Minibinder variants against a DUF2087 protein

The starting design was a 69-residue minibinder that laid two helices across a DUF2087 domain-containing protein from Microbacteriaceae. All structures and binding effects described here were computed, and none were measured.

Target: MENTHDTGDWRPLLAALANDDARSIYAQIVLGASPSLEPSKQATKRTGKALRLLLRAKLVVEEDGVFEAPADALLRALEAGAPARKTGVDRFLNDGRIVQYPAQPAEREELLRWVAGQTLADGETLDERDMTERLRRFHEDPAGLRRYLVDFALIERTRSGSEYRRATDARRSSPEDDSAI

Starting design: SKEAEVRRVLRRSRRWHREAAAFVREVRRRAARSGGESRESALILVGLYRAAGELISAELDKFLRRAAQ

Structure prediction before any mutation:
Amino acid sequence: MENTHDTGDWRPLLAALANDDARSIYAQIVLGASPSLEPSKQATKRTGKALRLLLRAKLVVEEDGVFEAPADALLRALEAGAPARKTGVDRFLNDGRIVQYPAQPAEREELLRWVAGQTLADGETLDERDMTERLRRFHEDPAGLRRYLVDFALIERTRSGSEYRRATDARRSSPEDDSAI
Amino acid sequence: SKEAEVRRVLRRSRRWHREAAAFVREVRRRAARSGGESRESALILVGLYRAAGELISAELDKFLRRAAQ
């Protein structure tokens, strides 16, 4: 089962903890107090919003109108968003860089196709120096990466031999089944 | 009883701070290995969590002062 795009995504935690009312109500619930805000004409609406944020973040649970903050909710919420599994080309990257080229040919082509798309726009040409400098973002041996891109026909040398551009047929054969992992 | 309630509240506070310290350490470790928006979001989360801890400590202080009266 593939993890959703929410894996490693801290948005619910950020939304709850960025809300001043939610932080105050959370503190009350942690200590076992009934959640409330200072009286105001908006207090009921603000309390309701704060509780919804806390519930969505799983920092708080509710049963029969009673709210609890489970002792391990913090680490469970972090683990639910942990990078248990990366998807797409991100599974081959560490901090945006290629650590090791995938051994499976279909996976390697997938990664290299993505790199080509990140490096050159359609119709753009770059000389070898500029091409190599852009590729340095992805690998400490950008010349080797450039040779891979040429070998997979994802970029090509111009007629002068001194410049590179995207290959004209970016629709080459579809990748093989990625279940080979 | 009031004594039991005080013990329970203190226990809840201590457990939360212990778990929060572990959480902050883990988020910082992940941030050190991340870049871009993911790293920035993790660092913001650490700050917000520390703010939540300050509020819990303040609520505890209020509770203990009332319990001493």

Binder helix 1 ran from target L31 to L78, with its W16 hydrogen-bonded to target Y26. Helix 2 ran back alongside, setting L45 and L48 against target W10, L13, L14 and L17, and I56 against target A27, V30 and L31. Each mutant carried swaps in the binder and was compared with the parent, the best design so far.

V27I+R30M was probably a neutral change for predicted binding. I27 kept target W10 and L78, while M30 kept W10 but let go of L78 and A82, suggesting those arginine contacts were dispensable. The parent stayed.

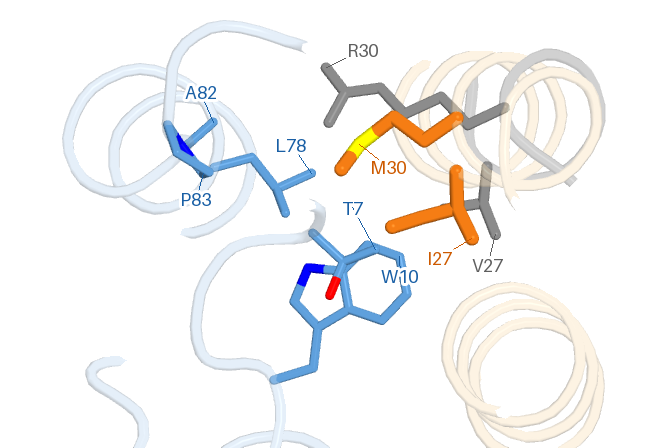
R30M and V27I near target W10, L78 and A82, with old side chains gray, new ones orange and target residues blue. Each close-up shows one of several predicted models, with close polar atoms joined by dashes; the text goes by what most predictions agree on, which may be fewer bonds.

With R12Y+L45F+A51E, predicted engagement was severely impaired. The mutant could not be placed reliably, leaving the cause open. Binder L45 had fitted against target W10, L13 and L14, where a rigid ring may have been too bulky.

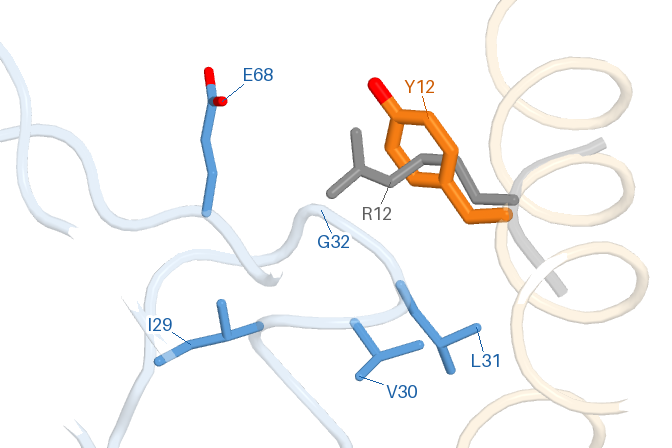
R12Y near target I29, V30, L31 and E68.

R12K+S38Y on the target: a probable improvement, and the new parent. Y38 rested against target W10, which serine had only grazed. K12 kept target L31 but lost arginine's backbone hydrogen bonds and its salt bridge to E68. The added aromatic surface plausibly helped, though neither swap was tested alone.

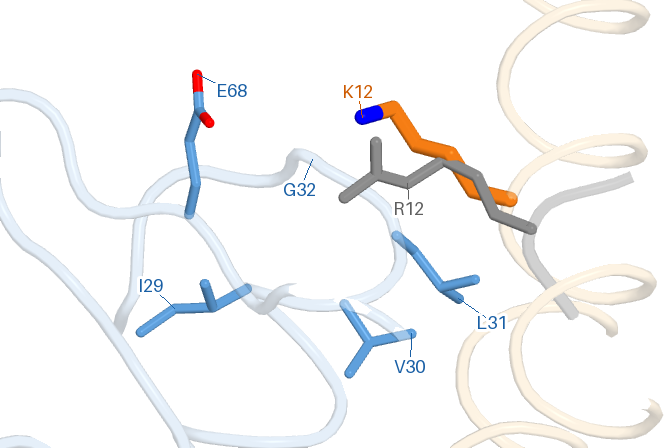
R12K near target V30, L31 and E68.

When K12Y+A52E was applied, predicted binding stayed flat. Y12 added target G32, and E52 reached target R23, Y26 and the backbone of A27. The cost of partly burying a charge may have offset the new contacts. Neither swap was kept.

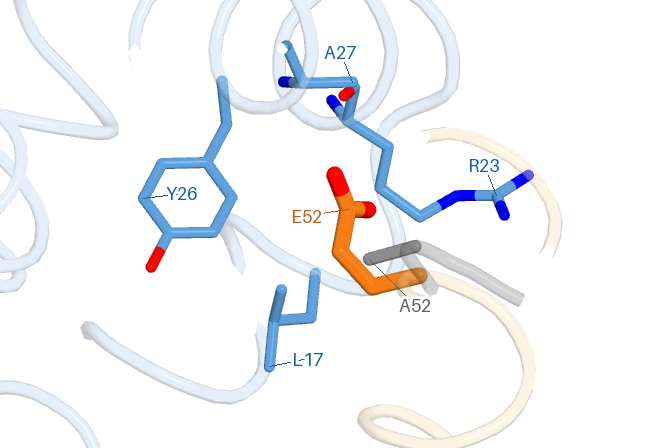
A52E near target R23, Y26 and A27.

S13R+E19K+I56M was predicted to be a far worse binder. R13 still only brushed target L31, K19 leaned on A71, and M56 kept isoleucine's partners. These contacts did not explain the drop, although the added positive charge or methionine's flexibility could have contributed.

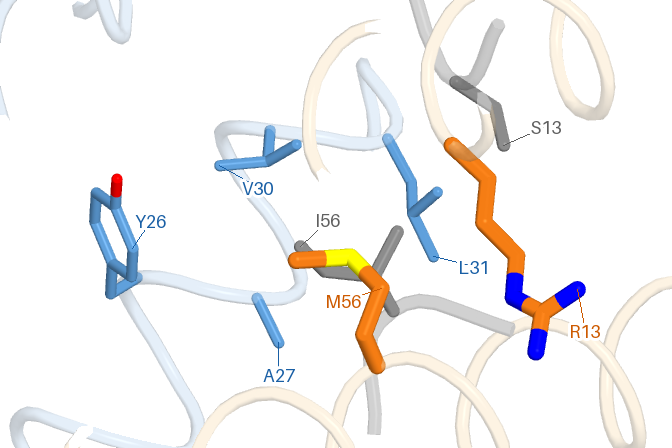
I56M and S13R near target A27, V30 and L31.

Once the binder took on S13W+L55W, its modelled engagement was impaired. W13 met target L31 and W55 added L17, but the binder shifted, losing contacts with target L14 and L78. The large rings may have pushed the helices out of their seat.

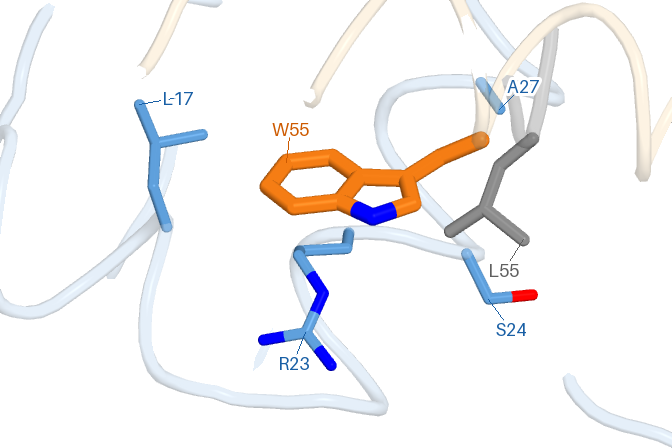
L55W near target L17 and R23.

E37R+I56E on the target: a probable large impairment, with no dependable binding arrangement. Binder E37 had been peripheral, whereas I56 had covered target A27, V30 and L31. A carboxylate on that nonpolar patch seemed the likelier cause.

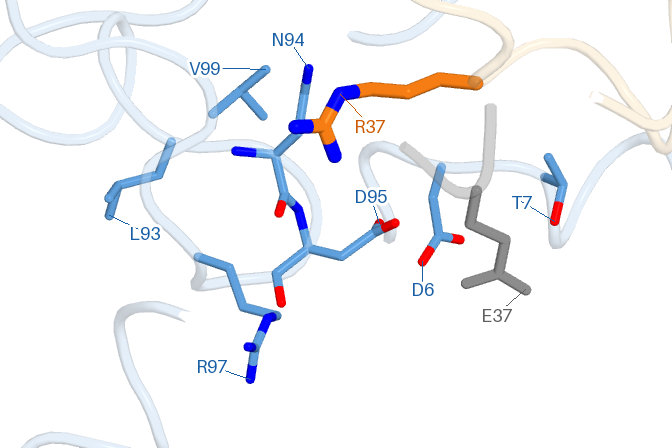
E37R laid onto the parent's pose, near target D6, T7 and D95.

With L48F+I56M applied, predicted binding went down. F48 held target L17 and A18 but lost L14, while M56 again kept the same partners. Leucine may have fitted better at 48, though methionine had now appeared in two losing mutants and could have shared the blame.

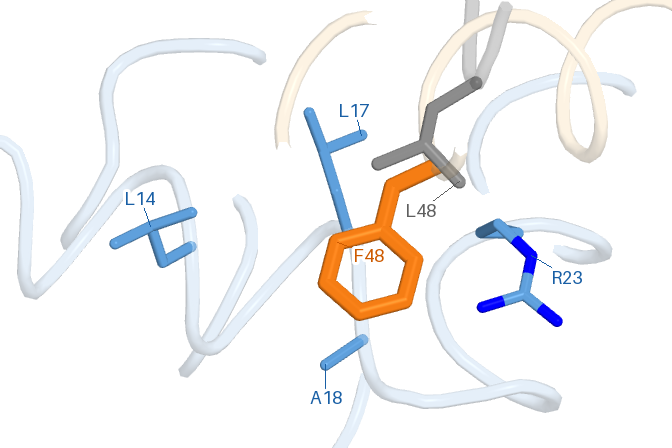
L48F near target L14, L17 and A18.

V27L+S41D was predicted to be a better binder and became the parent. L27 traded target W10 for L75 and L78, and D41 gained a hydrogen bond to W10, whose indole NH suits a carboxylate. The binder shifted, bringing its W16 and F23 onto target A71. Either swap, or both, could have driven the gain.

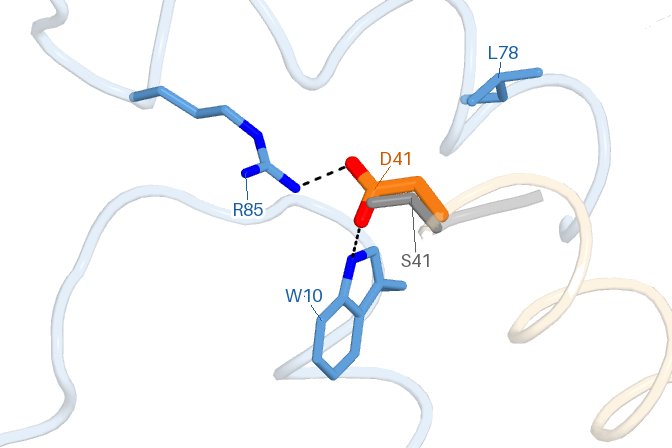
S41D near target W10, L78 and R85, with the old binder laid onto the new pose.

When the binder took on V9F+A51L+L55I, its expected engagement was enhanced, and all three swaps were carried forward. F9 extended from target L31 to A33. L51 and I55 both gained target L17, with I55 keeping R23. Broader hydrophobic coverage probably helped, but the credit could not be divided.

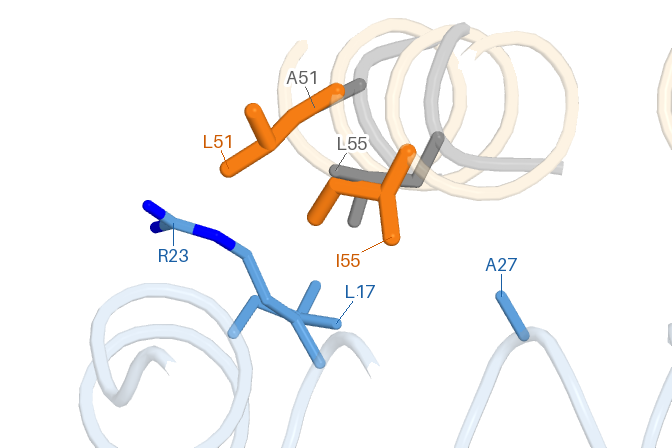
L55I and A51L near target L17, R23 and A27.

L27V+G36L+Y49R on the target: a probable large impairment. The shorter V27 withdrew from target L75 and nearly from L78, and L36 lost glycine's backbone hydrogen bond to target G117. R49 kept target L74 but lost tyrosine's hydrogen bonds to the A71 and L75 backbone. The binder moved, and any of these losses could have mattered.

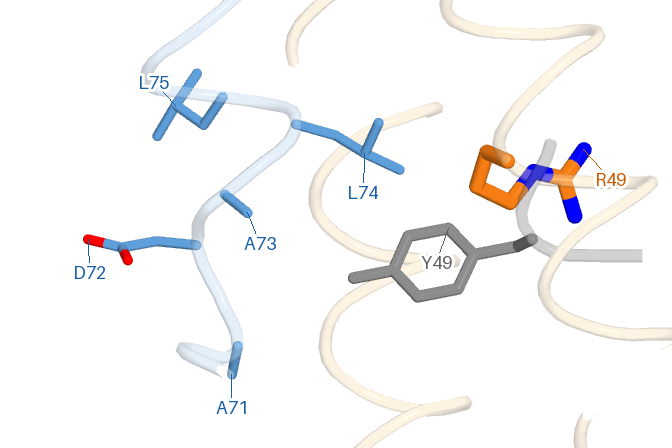
Y49R near target A71, L74 and L75.

When F9Y+W16V was applied, predicted binding fell sharply. Y9 lost target L31, and V16 kept only V30, giving up A71 and the hydrogen bond to Y26. The binder also shifted. Valine has neither the reach nor the NH of tryptophan, which made W16V the stronger suspect.

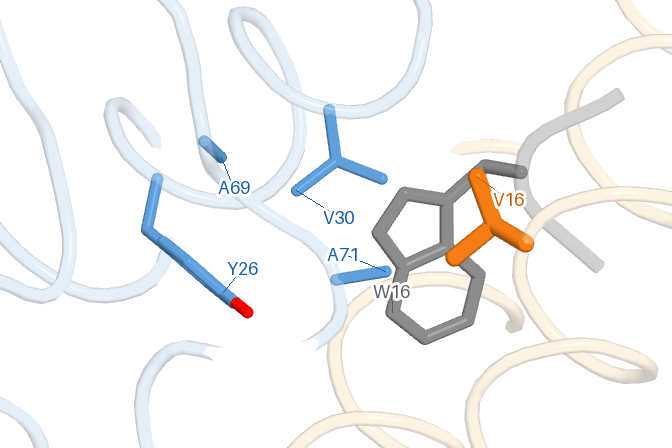
W16V near target Y26, V30 and A71.

E3S+K12R+F23N was probably a neutral change, and the parent stayed. Binder position 3 remained off the interface. R12 hydrogen-bonded to the backbone of target I29, V30 and L31, while N23 bonded to the backbone of target A71 and still touched D72 and L75. These polar contacts may have made up for the lost ring.

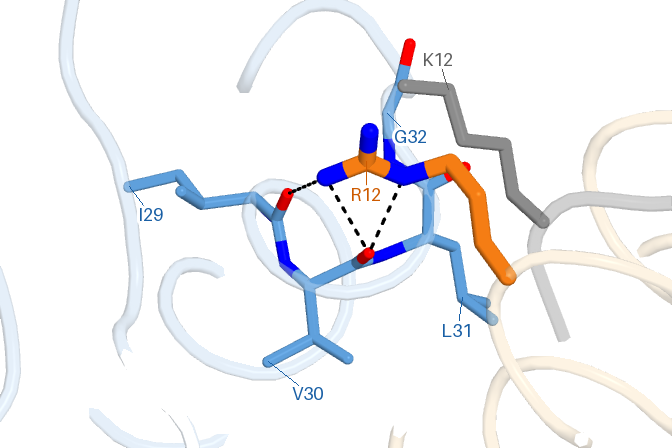
K12R near target I29, V30, L31 and G32.

With W16I+A52E+E59S, predicted engagement was severely impaired, and no trustworthy placement emerged. The swaps removed the side chains that had hydrogen-bonded to target Y26 and Q28. Since A52E had been tolerated in an earlier background, losing binder W16 or E59 seemed the likelier cause.

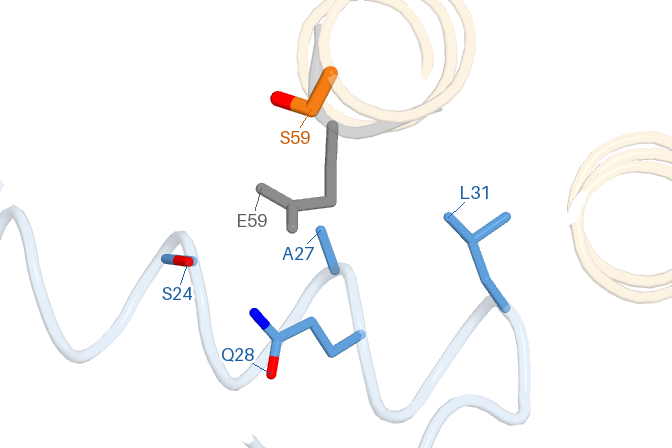
E59S laid onto the parent's pose, near target A27, Q28 and L31.

K12R+I56V on the target: a probable wash, and not kept. R12 again made its backbone hydrogen bonds, while the smaller V56 held target A27 and V30 but lost Y26 and L31. The effects may have cancelled, or both may have been small.

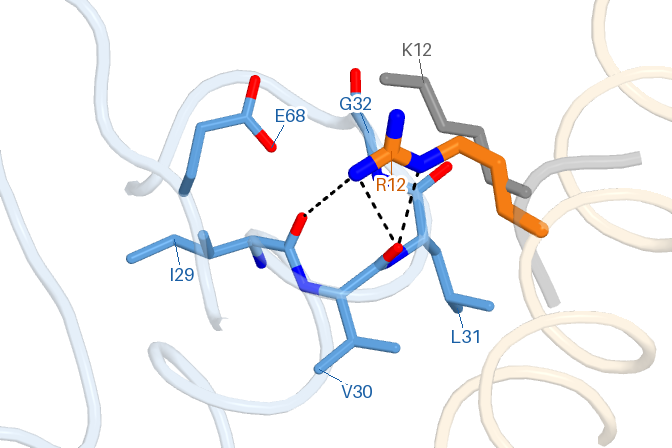
K12R near target V30, L31 and E68.

When D41S+A52Q was applied, predicted binding went down. S41 lost the hydrogen bond to target W10. Q52 gained one to target Y26 and touched L17 and L74, but binder L45, Y49 and I55 each gave up contact. This fitted a useful role for D41, crowding by glutamine, or both.

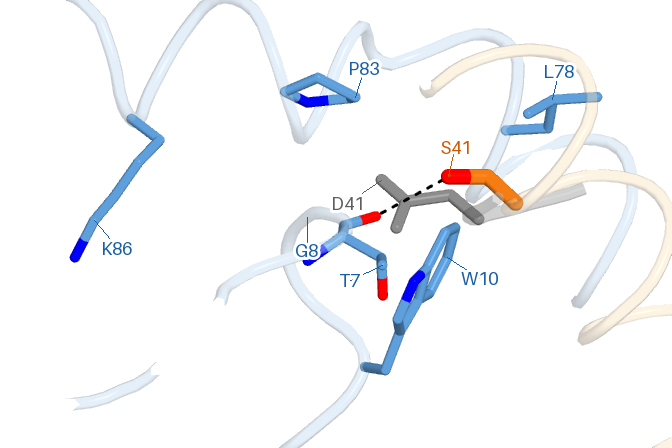
D41S near target W10 and L78.

F23R+Y49M+E59W was predicted to be a far worse binder, and its position on the target was uncertain. The swaps removed both binder rings beside target A71 and L75, along with the glutamate bonded to target Q28. Because F23N had been tolerated, losing that ring alone seemed an unlikely explanation, though arginine's charge might have hurt.

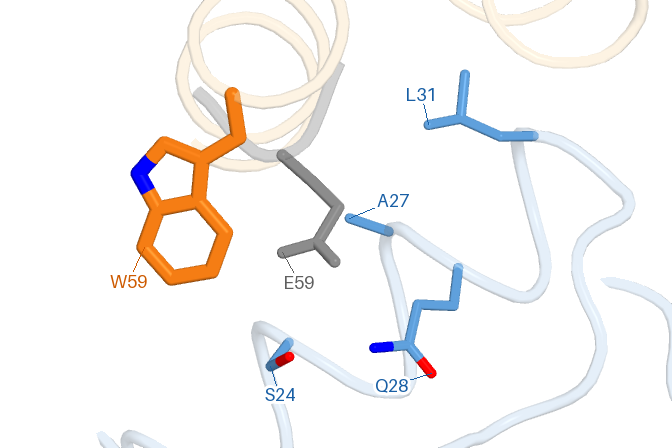
E59W laid onto the parent's pose, near target A27, Q28 and L31.

When the binder took on F9L+I55V, its predicted engagement was preserved. L9 kept target L31 but lost A33, and V55 kept R23 but lost L17. Binder L51 may have covered target L17 well enough alone. The parent was retained.

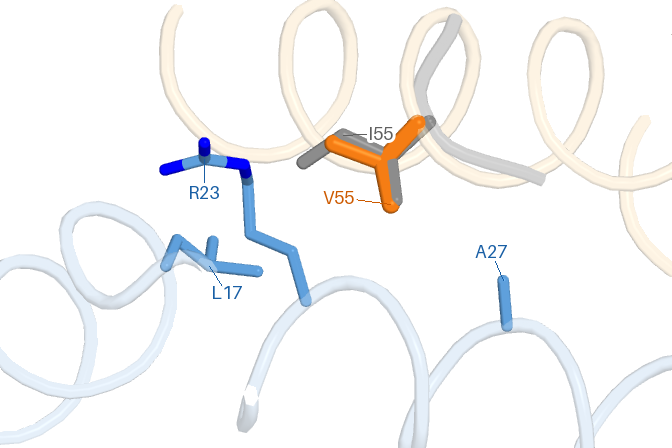
I55V near target L17 and R23.

The best design overall carried V9F+R12K+V27L+S38Y+S41D+A51L+L55I. It was predicted to bind far better than the start, with a confidently modelled interface.

Final design: SKEAEVRRFLRKSRRWHREAAAFVRELRRRAARSGGEYREDALILVGLYRLAGEIISAELDKFLRRAAQ

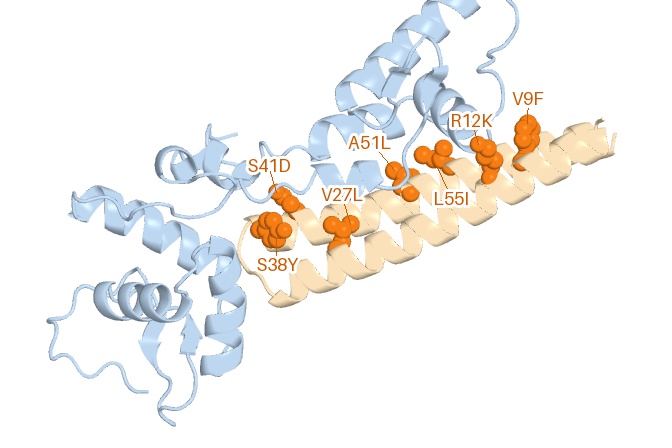
The final complex, with the target pale blue, the binder pale orange and side chains that differ from the start as orange spheres.

The predictions favored a broad hydrophobic face held by a few hydrogen bonds. On binder helix 1, that meant tryptophan at 16 against target Y26, V30 and A71, leucine at 27 against L75 and L78, and phenylalanine or leucine at 9 against L31. On helix 2, it meant tyrosine at 38 by target L78 and R137, aspartate at 41 for W10, tyrosine at 49 for the A71 and L75 backbone, and glutamate at 59 for Q28. Aliphatic side chains at binder 45, 48, 51, 55 and 56 covered the target from W10 to L31, while binder 12 and 23 allowed some variety.

The predictions went against mutants that shrank binder W16, replaced Y49, E59 or the loop's G36, put a charge or methionine at 56, or added aromatic bulk at 45, 48 or 55. Because the swaps always came in groups, each of these preferences remained an inference.